Designing a nanobody against a YqcC family protein

Target, a YqcC family protein from Cellvibrionaceae: MNKQRAAIAVLLFKLETELRELQLWQNQPPSKEALASTQPFCLDTLELHQWLQFVFIKRISQLLDSGGALPNRCDITPYAEEYWPSSDSSFESLLSCLRQLDAAFVDNG

Starting binder, a 124-residue nanobody: QVQLQESGGGLVQTGGSLRLSCKASGRTAGVFIMAWSRQAPGKQREFVASISVEEGYTYYSGSVKGRFTVSRDNAKETVYLQMNDLKPEDSAVYYCAASGSFFPTRKLSGYDYWGRGTQVTVSS

Predicted structure:
């Protein structure tokens, strides 16, 4: 696992920790209908924290485990900053983690 | 490098259906989202629909929602656009696009690769 992949793996663990600290990590997955939505990548049927847990973390972890090609960017932060405004300091650590994740996917190679 | 080739365009009457195909070739392992856009004469190119290649999650513009369906084949090399209940305002050149980004976008600047387009003409 190269340095980029290792950094992303650490940031995914930090993301899970941040979601748990905010009580946004859930044990019961969304319904199959919500995950199979024909709407914007499930974002019309999922809250952003559900998308992060059940779509983003799941898929990136699979790519890391298999050695598969990673996305060359994610661009989560602009959406997340509208979803959880920076005026609410309780989300600052979560938003900082997402900024670091977005930066980690940008081609360093 | 990723090459995209559209096919399936043609002439169809109002209310009819067409199915477009877009085949991706080259370094496709880094493609995470494929999309359709369209450009009518005298108008700017606009987003139509997208699909995450591996997961199959979809996103539609409001003008086509409920009438168009994007899908992909089992090998995940081809993306389809099933267009039902076609209207004259759907007439356009339809372009396939692909992105290495994981997060969905309606912004055309978010797509790294583009096909040459296929013409769809819907007659009254």
């Amino acid at each position: 696992m190269n340095k980029q992949r290792a950094a992303i793996a650490v940031l995914l663990f930090k993301l899970e920790t941040e979601l748990r600290e905010l009580q946004l990590w859930q044990n019961q997955p969304p319904s199959k209908e919500a995950l199979a939505s024909t709407q914007p990548f499930c974002l019309d049927t999922l809250e952003l924290h559900q998308w992060l847990q059940f779509v983003f973390i799941k898929r990136i972890s699979q790519l890391l485990d298999s050695g598969g090609a990673l996305p060359n960017r994610c661009d989560i932060t602009p959406y997340a900053e509208e979803y959880w405004p920076s005026s609410d300091s309780s989300f600052e650590s979560l938003l900082s983690c997402l900024r670091q994740l977005d930066a980690a996917f940008v081609d360093n190679g | 490098q990723v090459q995209l080739q559209e096919s399936g365009g043609g002439l169809v009457q109002t209310g009819g259906s067409l199915r477009l195909s877009c085949k991706a070739s080259g370094r496709t392992a880094g493609v995470f989202i494929m999309a359709w856009s369209r450009q009518a004469p005298g108008k700017q190119r606009e987003f139509v629909a997208s699909i995450s290649v591996e997961e199959g999650y979809t996103y539609y513009s409001g003008s086509v929602k409920g009438r168009f369906t994007v899908s992909r084949d089992n090998a995940k090399e081809t993306v389809y656009l099933q267009m039902n209940d076609l209207k004259p305002e759907d007439s356009a050149v339809y372009y396939c696009a692909a992105s290495g980004s994981f997060f969905p976008t309606r912004k055309l600047s978010g797509y790294d690769y583009w096909g040459r387009g296929t013409q769809v003409t819907v007659s009254s």

The site combined helical residues of the target, including Trp51, Phe56 and Arg59, with two loop stretches, Ser37 to Cys42 and Ala69 to Asp75. The binder's CDR1 lay against Leu63, Leu70 and Pro71, CDR2 met the first stretch and Arg59, and CDR3 reached Trp51 and both stretches. Numbering runs sequentially along each chain, without an antibody scheme.

None of these binders was made or tested, and all structures and binding effects were computed. Each variant was compared with the working design, the best one so far.

Pro104Arg, in CDR3, greatly weakened predicted binding. The proline had rested against the target's Phe41, and with arginine there was no reliable model of the complex. Losing proline's backbone constraint may have unsettled the loop.

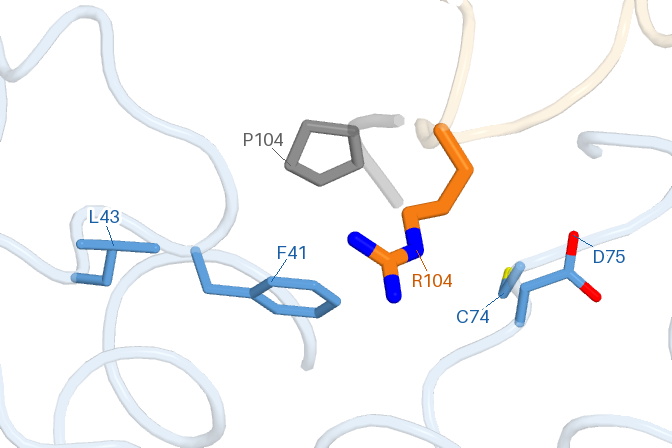
Pro104Arg beside target Phe41, Leu43, Cys74 and Asp75, with the old side chain gray, the new one orange and target residues blue. Each close-up shows one of several predicted models, with close polar atoms joined by dashes; the text goes by what most predictions agree on, which may be fewer bonds.

The thing to know about Ser101Phe is that it sharply weakened the modeled interaction. This CDR3 serine had touched the target's Arg73, whereas the variant could not be placed with confidence. A large ring perhaps did not fit there.

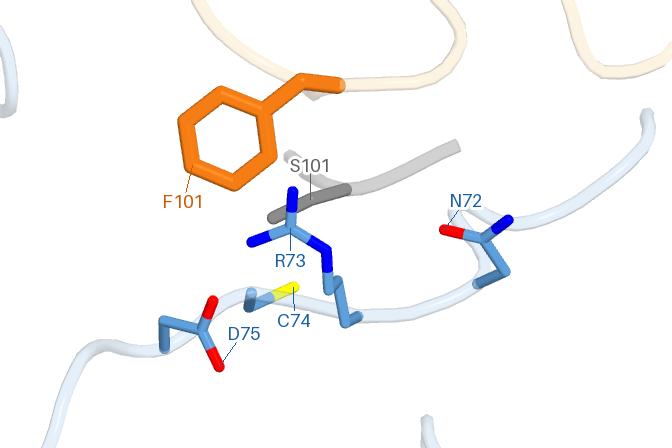
Ser101Phe with target Asn72, Arg73, Cys74 and Asp75.

When Gly110Asp was introduced in CDR3, the predicted complex was much tighter. Glycine had offered the target's Arg73 a backbone hydrogen bond, while aspartate laid a side chain against it. Elsewhere, binder Phe32 gained target Ala69, and binder Tyr57 traded Phe41 for Thr38 and Gln39. A salt bridge from binder Glu54 to Arg59 was lost. An acid suits an arginine neighbor, but the wider rearrangement may also have contributed. This variant became the working design.

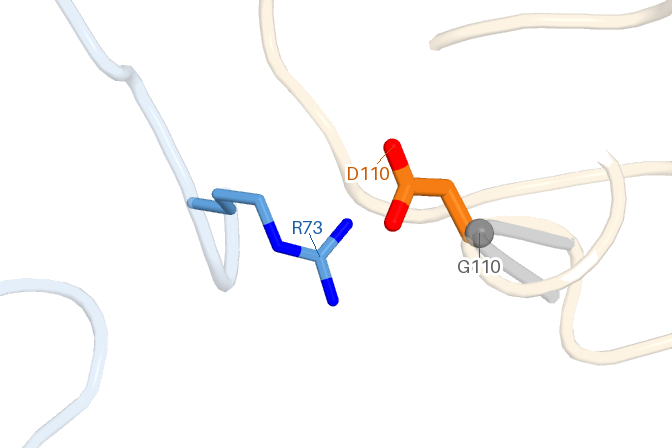
Gly110Asp with target Arg73, the old binder overlaid on the new pose.

Modeling suggested that, upon Gly100Tyr, the binder lost a great deal of affinity. The backbone of this CDR3 glycine had hydrogen-bonded to that of the target's Asn72. Tyrosine left no dependable pose, possibly because the closely paired backbones had no room for it.

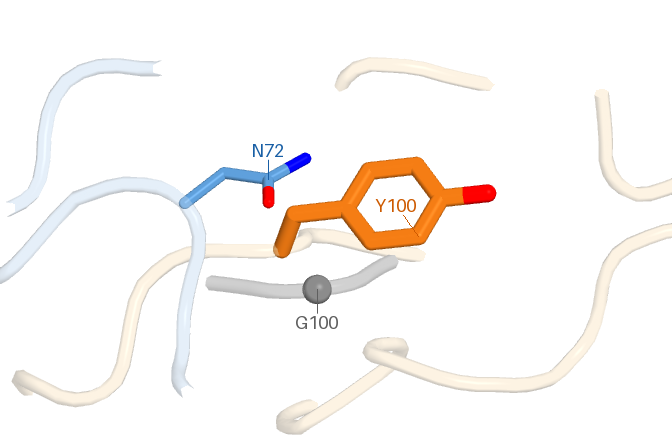
Gly100Tyr beside target Asn72.

The Tyr57Met change in CDR2 seemed to hurt predicted binding. Tyrosine had lain along the target's Thr38, Gln39, Pro40 and Cys42 and hydrogen-bonded to Trp51. Methionine, with neither ring nor hydroxyl, touched only Cys42 and Val55. The binder shifted, and its Thr58 lost a backbone hydrogen bond to target Thr38.

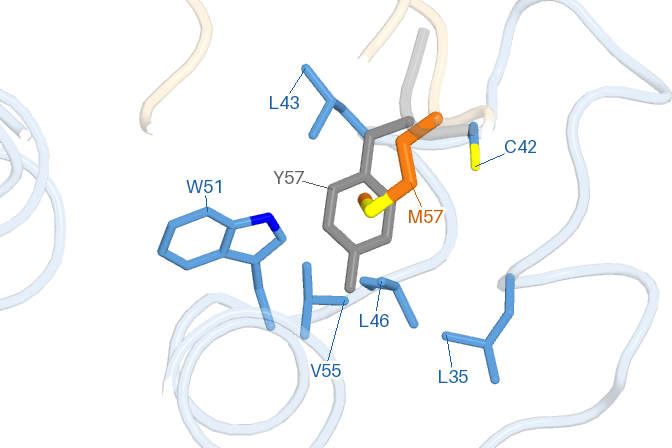
Tyr57Met with target residues including Cys42, Trp51 and Val55, the old binder overlaid on the new pose.

Relative to the working design, Gly100Ser made a far poorer binder in the model. Serine kept the backbone bond to the target's Asn72 and even added a hydrogen bond to Arg73. However, the pose moved, and binder Tyr57 left Thr38 and Gln39. With both small and large replacements faring badly, the position probably needed glycine's compactness or backbone freedom.

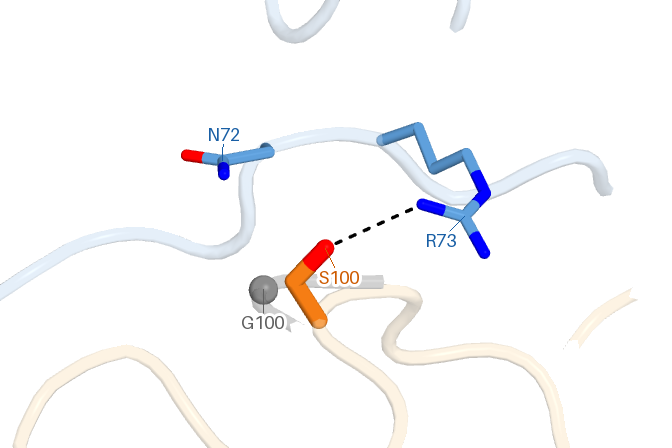
Gly100Ser with target Asn72 and Arg73.

Phe102Leu, in CDR3, weakened predicted binding. The ring had sat among the target's Trp51, Phe56, Arg59, Ile60, Pro71 and Cys74. Leucine kept the backbone bond to Arg73 but no longer reached Trp51, Arg59 or Ile60, so it apparently underfilled this largely hydrophobic pocket.

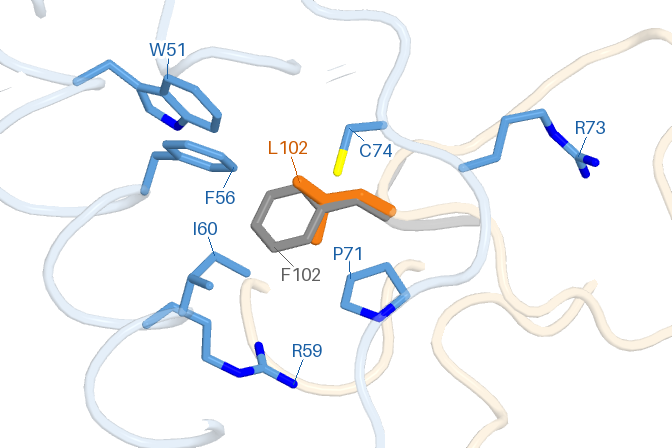
Phe102Leu among target Trp51, Phe56, Arg59, Ile60, Pro71, Arg73 and Cys74.

The point about Phe103Leu is that it strengthened the modeled interaction. The smaller side chain kept the target's Phe41 and Trp51 and gave up Pro40 and Cys74, while binder Pro104 came to touch Pro40. Leucine may have fitted more comfortably against the two aromatic rings. The edit joined Gly110Asp in the working design.

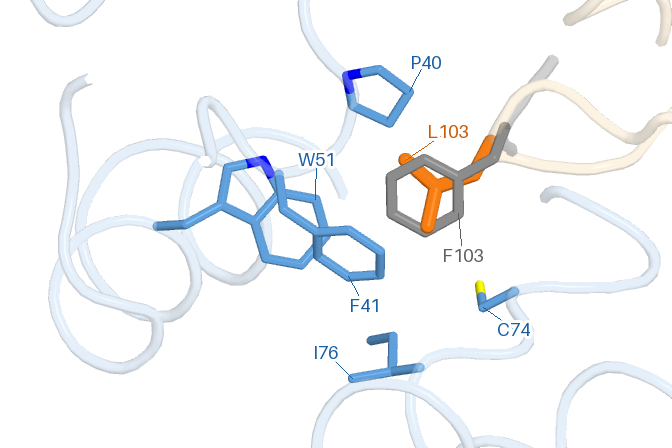
Phe103Leu with target Pro40, Phe41, Trp51, Cys74 and Ile76.

With Tyr57Gln, the predicted complex was weaker. Glutamine only grazed the target's Ala36 and Ser37, giving up tyrosine's packing along the loop and its hydrogen bond to Trp51. A flexible polar side chain seemed a poor substitute for the ring.

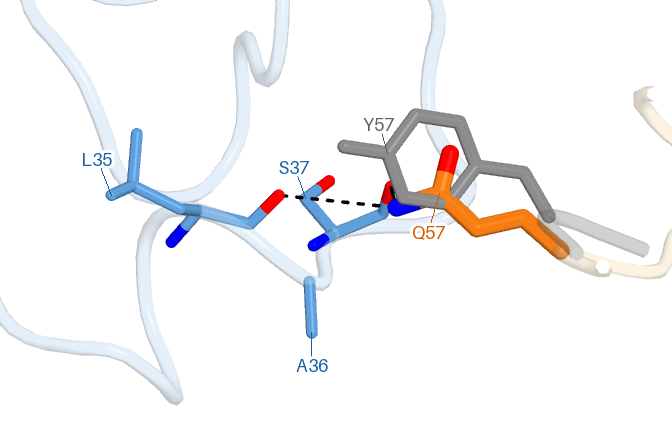
Tyr57Gln with target Leu35, Ala36 and Ser37, the old binder overlaid on the new pose.

Modeling suggested that the binder lost affinity upon Gly56Gln. Both residues at this CDR2 position merely brushed the target's Thr38, so the contacts did not explain the loss. The loop's shape may have depended on glycine.

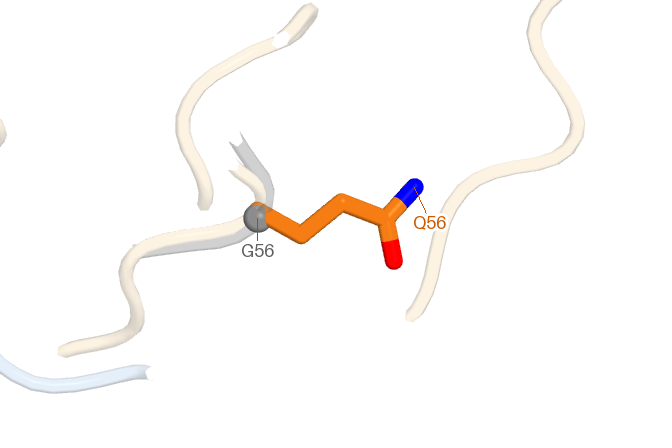
Gly56Gln, with no target residue near enough to draw.

The Val53Trp change in CDR2 seemed to do nothing to predicted binding. Neither residue made lasting contact with the target, so the added bulk presumably had nothing to engage. Valine stayed.

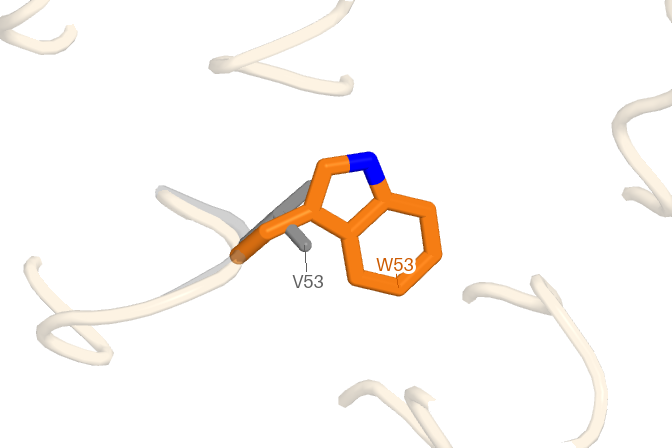
Val53Trp, with no target residue close enough to show.

Compared with the working design, Asp110Trp gave a roughly equivalent binder in the model. By this stage the aspartate both packed against and formed a salt bridge with the target's Arg73, although it also lay near the like-charged Asp75. Tryptophan packed against both residues. Packing against Arg73 may therefore have mattered more than charge, or the new packing and relief from repulsion may have offset the lost bridge. Aspartate was retained.

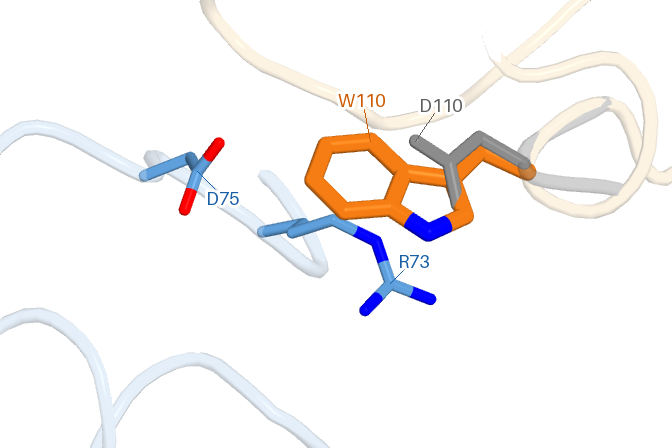
Asp110Trp with target Arg73 and Asp75.

Ala29Lys, in CDR1, left predicted binding essentially unchanged and was not adopted. Like alanine, lysine only skimmed the target's Ala69, and its charge found no partner.

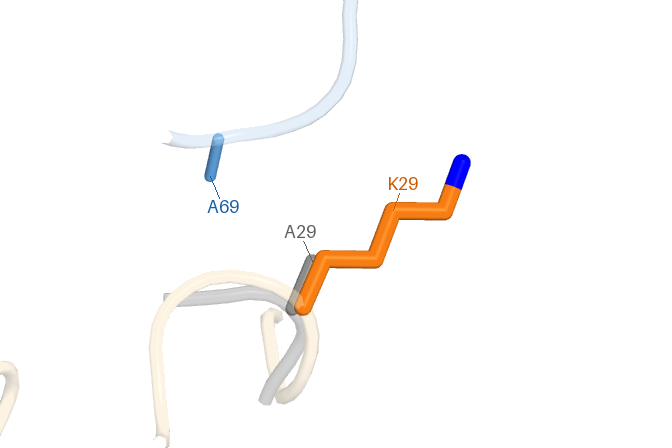
Ala29Lys near target Ala69.

What to know about Tyr57Phe is that it weakened the modeled interaction. The ring still met the target's Thr38 and Cys42 and picked up Val55, but it lost Gln39, Pro40 and the hydrogen bond to Trp51. Since only the hydroxyl was removed, that group probably helped anchor the ring along the loop.

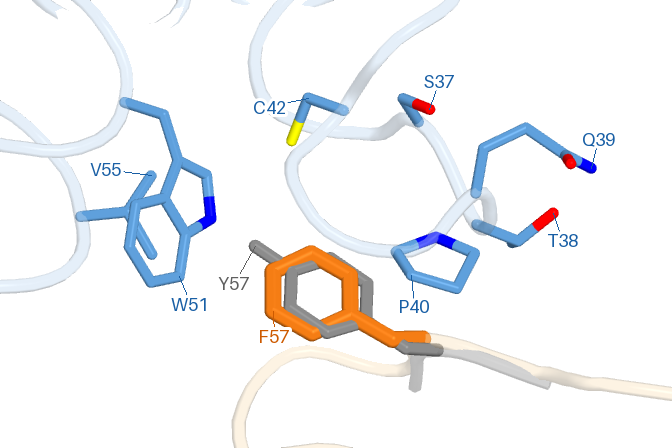
Tyr57Phe with target Ser37 to Pro40, Cys42, Trp51 and Val55.

When Ala29Ser was introduced, the predicted complex was about as tight as before. Serine had the same glancing contact with the target's Ala69, consistent with a tolerant position at the rim. Alanine remained.

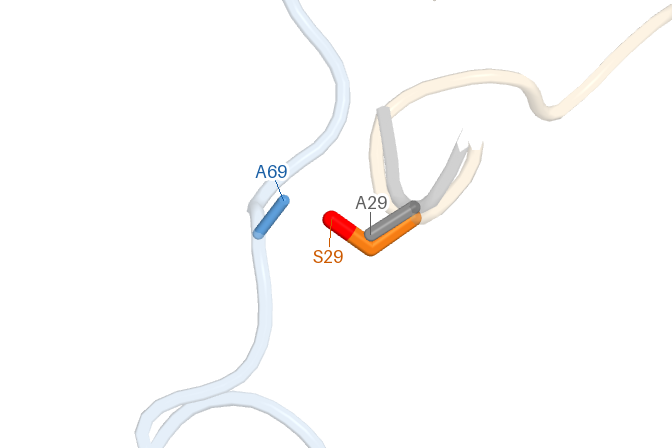
Ala29Ser near target Ala69.

Modeling suggested that, upon Glu55Gln in CDR2, the binder retained its affinity. A salt bridge to the target's Arg59 gave way to faint contacts with Ser37, Val55 and Arg59. The bridge apparently contributed little, as is common for ion pairs exposed to water. The working design kept glutamate.

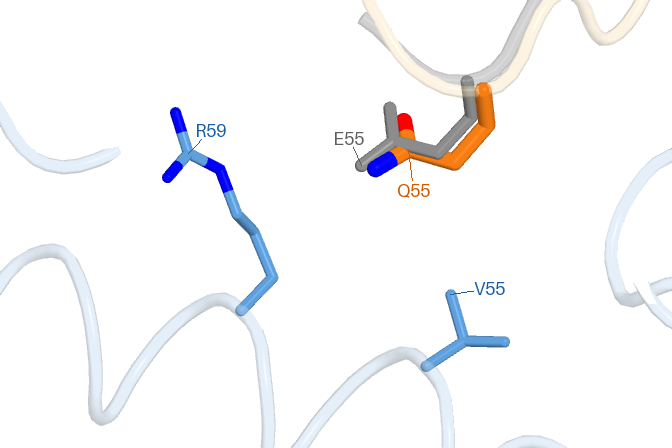
Glu55Gln with target Val55 and Arg59.

The Ile33Thr change in CDR1 seemed to help predicted binding. Isoleucine had touched the target's Phe41 in the starting design, but by now it had no steady contact, and threonine had none either. Binder Pro104 lost its contact with Pro40. The contacts did not account for the gain, which may have arisen within the binder. Thr33 was carried forward.

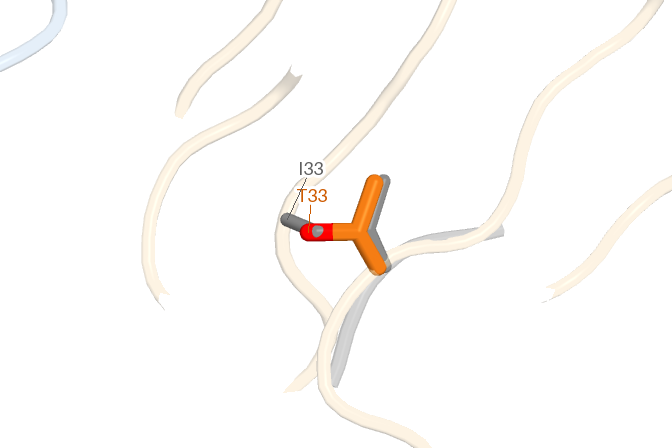
Ile33Thr, with no target residue within drawing range.

Relative to the working design, Phe102Tyr made a comparable binder in the model. Tyrosine kept the backbone bond to the target's Arg73 and all the pocket contacts except Ile60, while binder Glu54 regained its salt bridge to Arg59. The pocket appeared to accept either aromatic ring, and phenylalanine stayed.

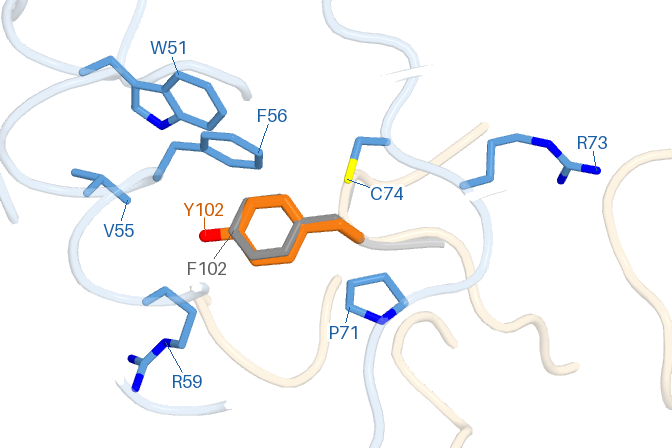
Phe102Tyr among target Trp51, Val55, Phe56, Arg59, Pro71, Arg73 and Cys74.

Leu103Trp greatly weakened predicted binding. Tryptophan kept the target's Phe41 and Trp51, added Pro40, Cys74 and Asp75, and hydrogen-bonded to the Cys74 backbone. Next door, however, binder Phe102 lost Arg59 and Ile60. The bulky ring may have pulled its neighbor partly out of the pocket. Leucine, phenylalanine and tryptophan fared progressively worse here, suggesting limited room.

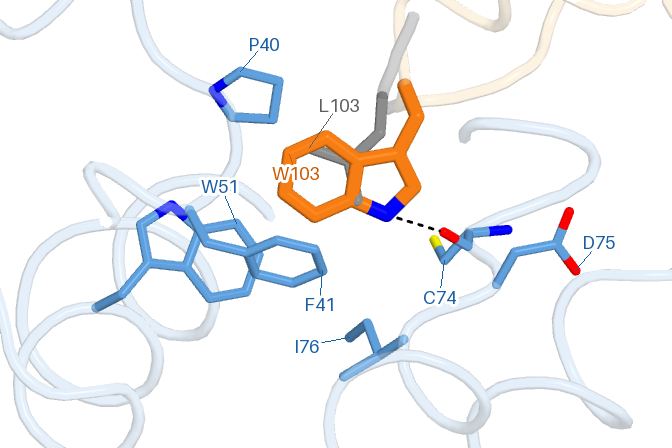
Leu103Trp with target Pro40, Phe41, Trp51, Cys74, Asp75 and Ile76.

The best design overall combined Gly110Asp, Phe103Leu and Ile33Thr. Its interface was modeled with confidence, and it was predicted to bind far better than the starting nanobody.

Final sequence: QVQLQESGGGLVQTGGSLRLSCKASGRTAGVFTMAWSRQAPGKQREFVASISVEEGYTYYSGSVKGRFTVSRDNAKETVYLQMNDLKPEDSAVYYCAASGSFLPTRKLSDYDYWGRGTQVTVSS

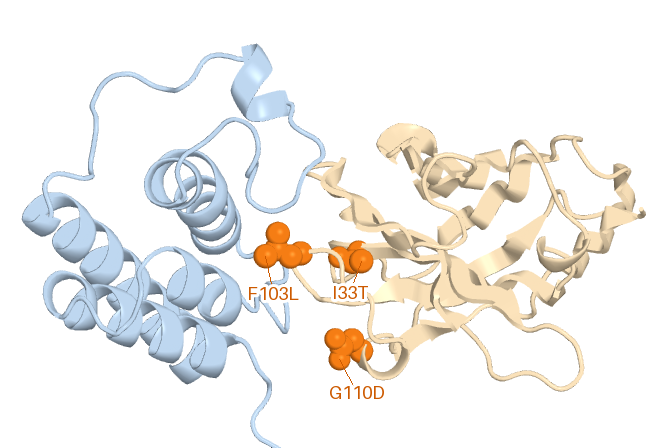
The whole final complex, with the target pale blue, the binder pale orange and the side chains that differ from the start as orange spheres.

For this target, the predictions favored an aromatic ring, phenylalanine or tyrosine, at binder position 102, filling the pocket around target Trp51, Phe56, Arg59 and Pro71. They favored the more compact leucine at 103 against Phe41 and Trp51, and tyrosine at 57, with its ring along Thr38 to Cys42 and its hydroxyl reaching Trp51. Position 110 did best with a side chain against Arg73, whether aspartate or tryptophan. Backbone hydrogen bonds from binder Gly100 and Phe102 to target Asn72 and Arg73, along with Phe32 on the Leu63 to Pro71 patch, completed the core. Threonine was preferred to isoleucine at 33 for unclear reasons, while positions 29, 53 and 55 tolerated the edits tried.

The predictions argued against replacing the binder's Gly56 or Gly100, putting arginine in place of Pro104, shrinking 102, or adding bulk at 101 or 103. Extra contacts at one position did not pay when established contacts elsewhere were disturbed.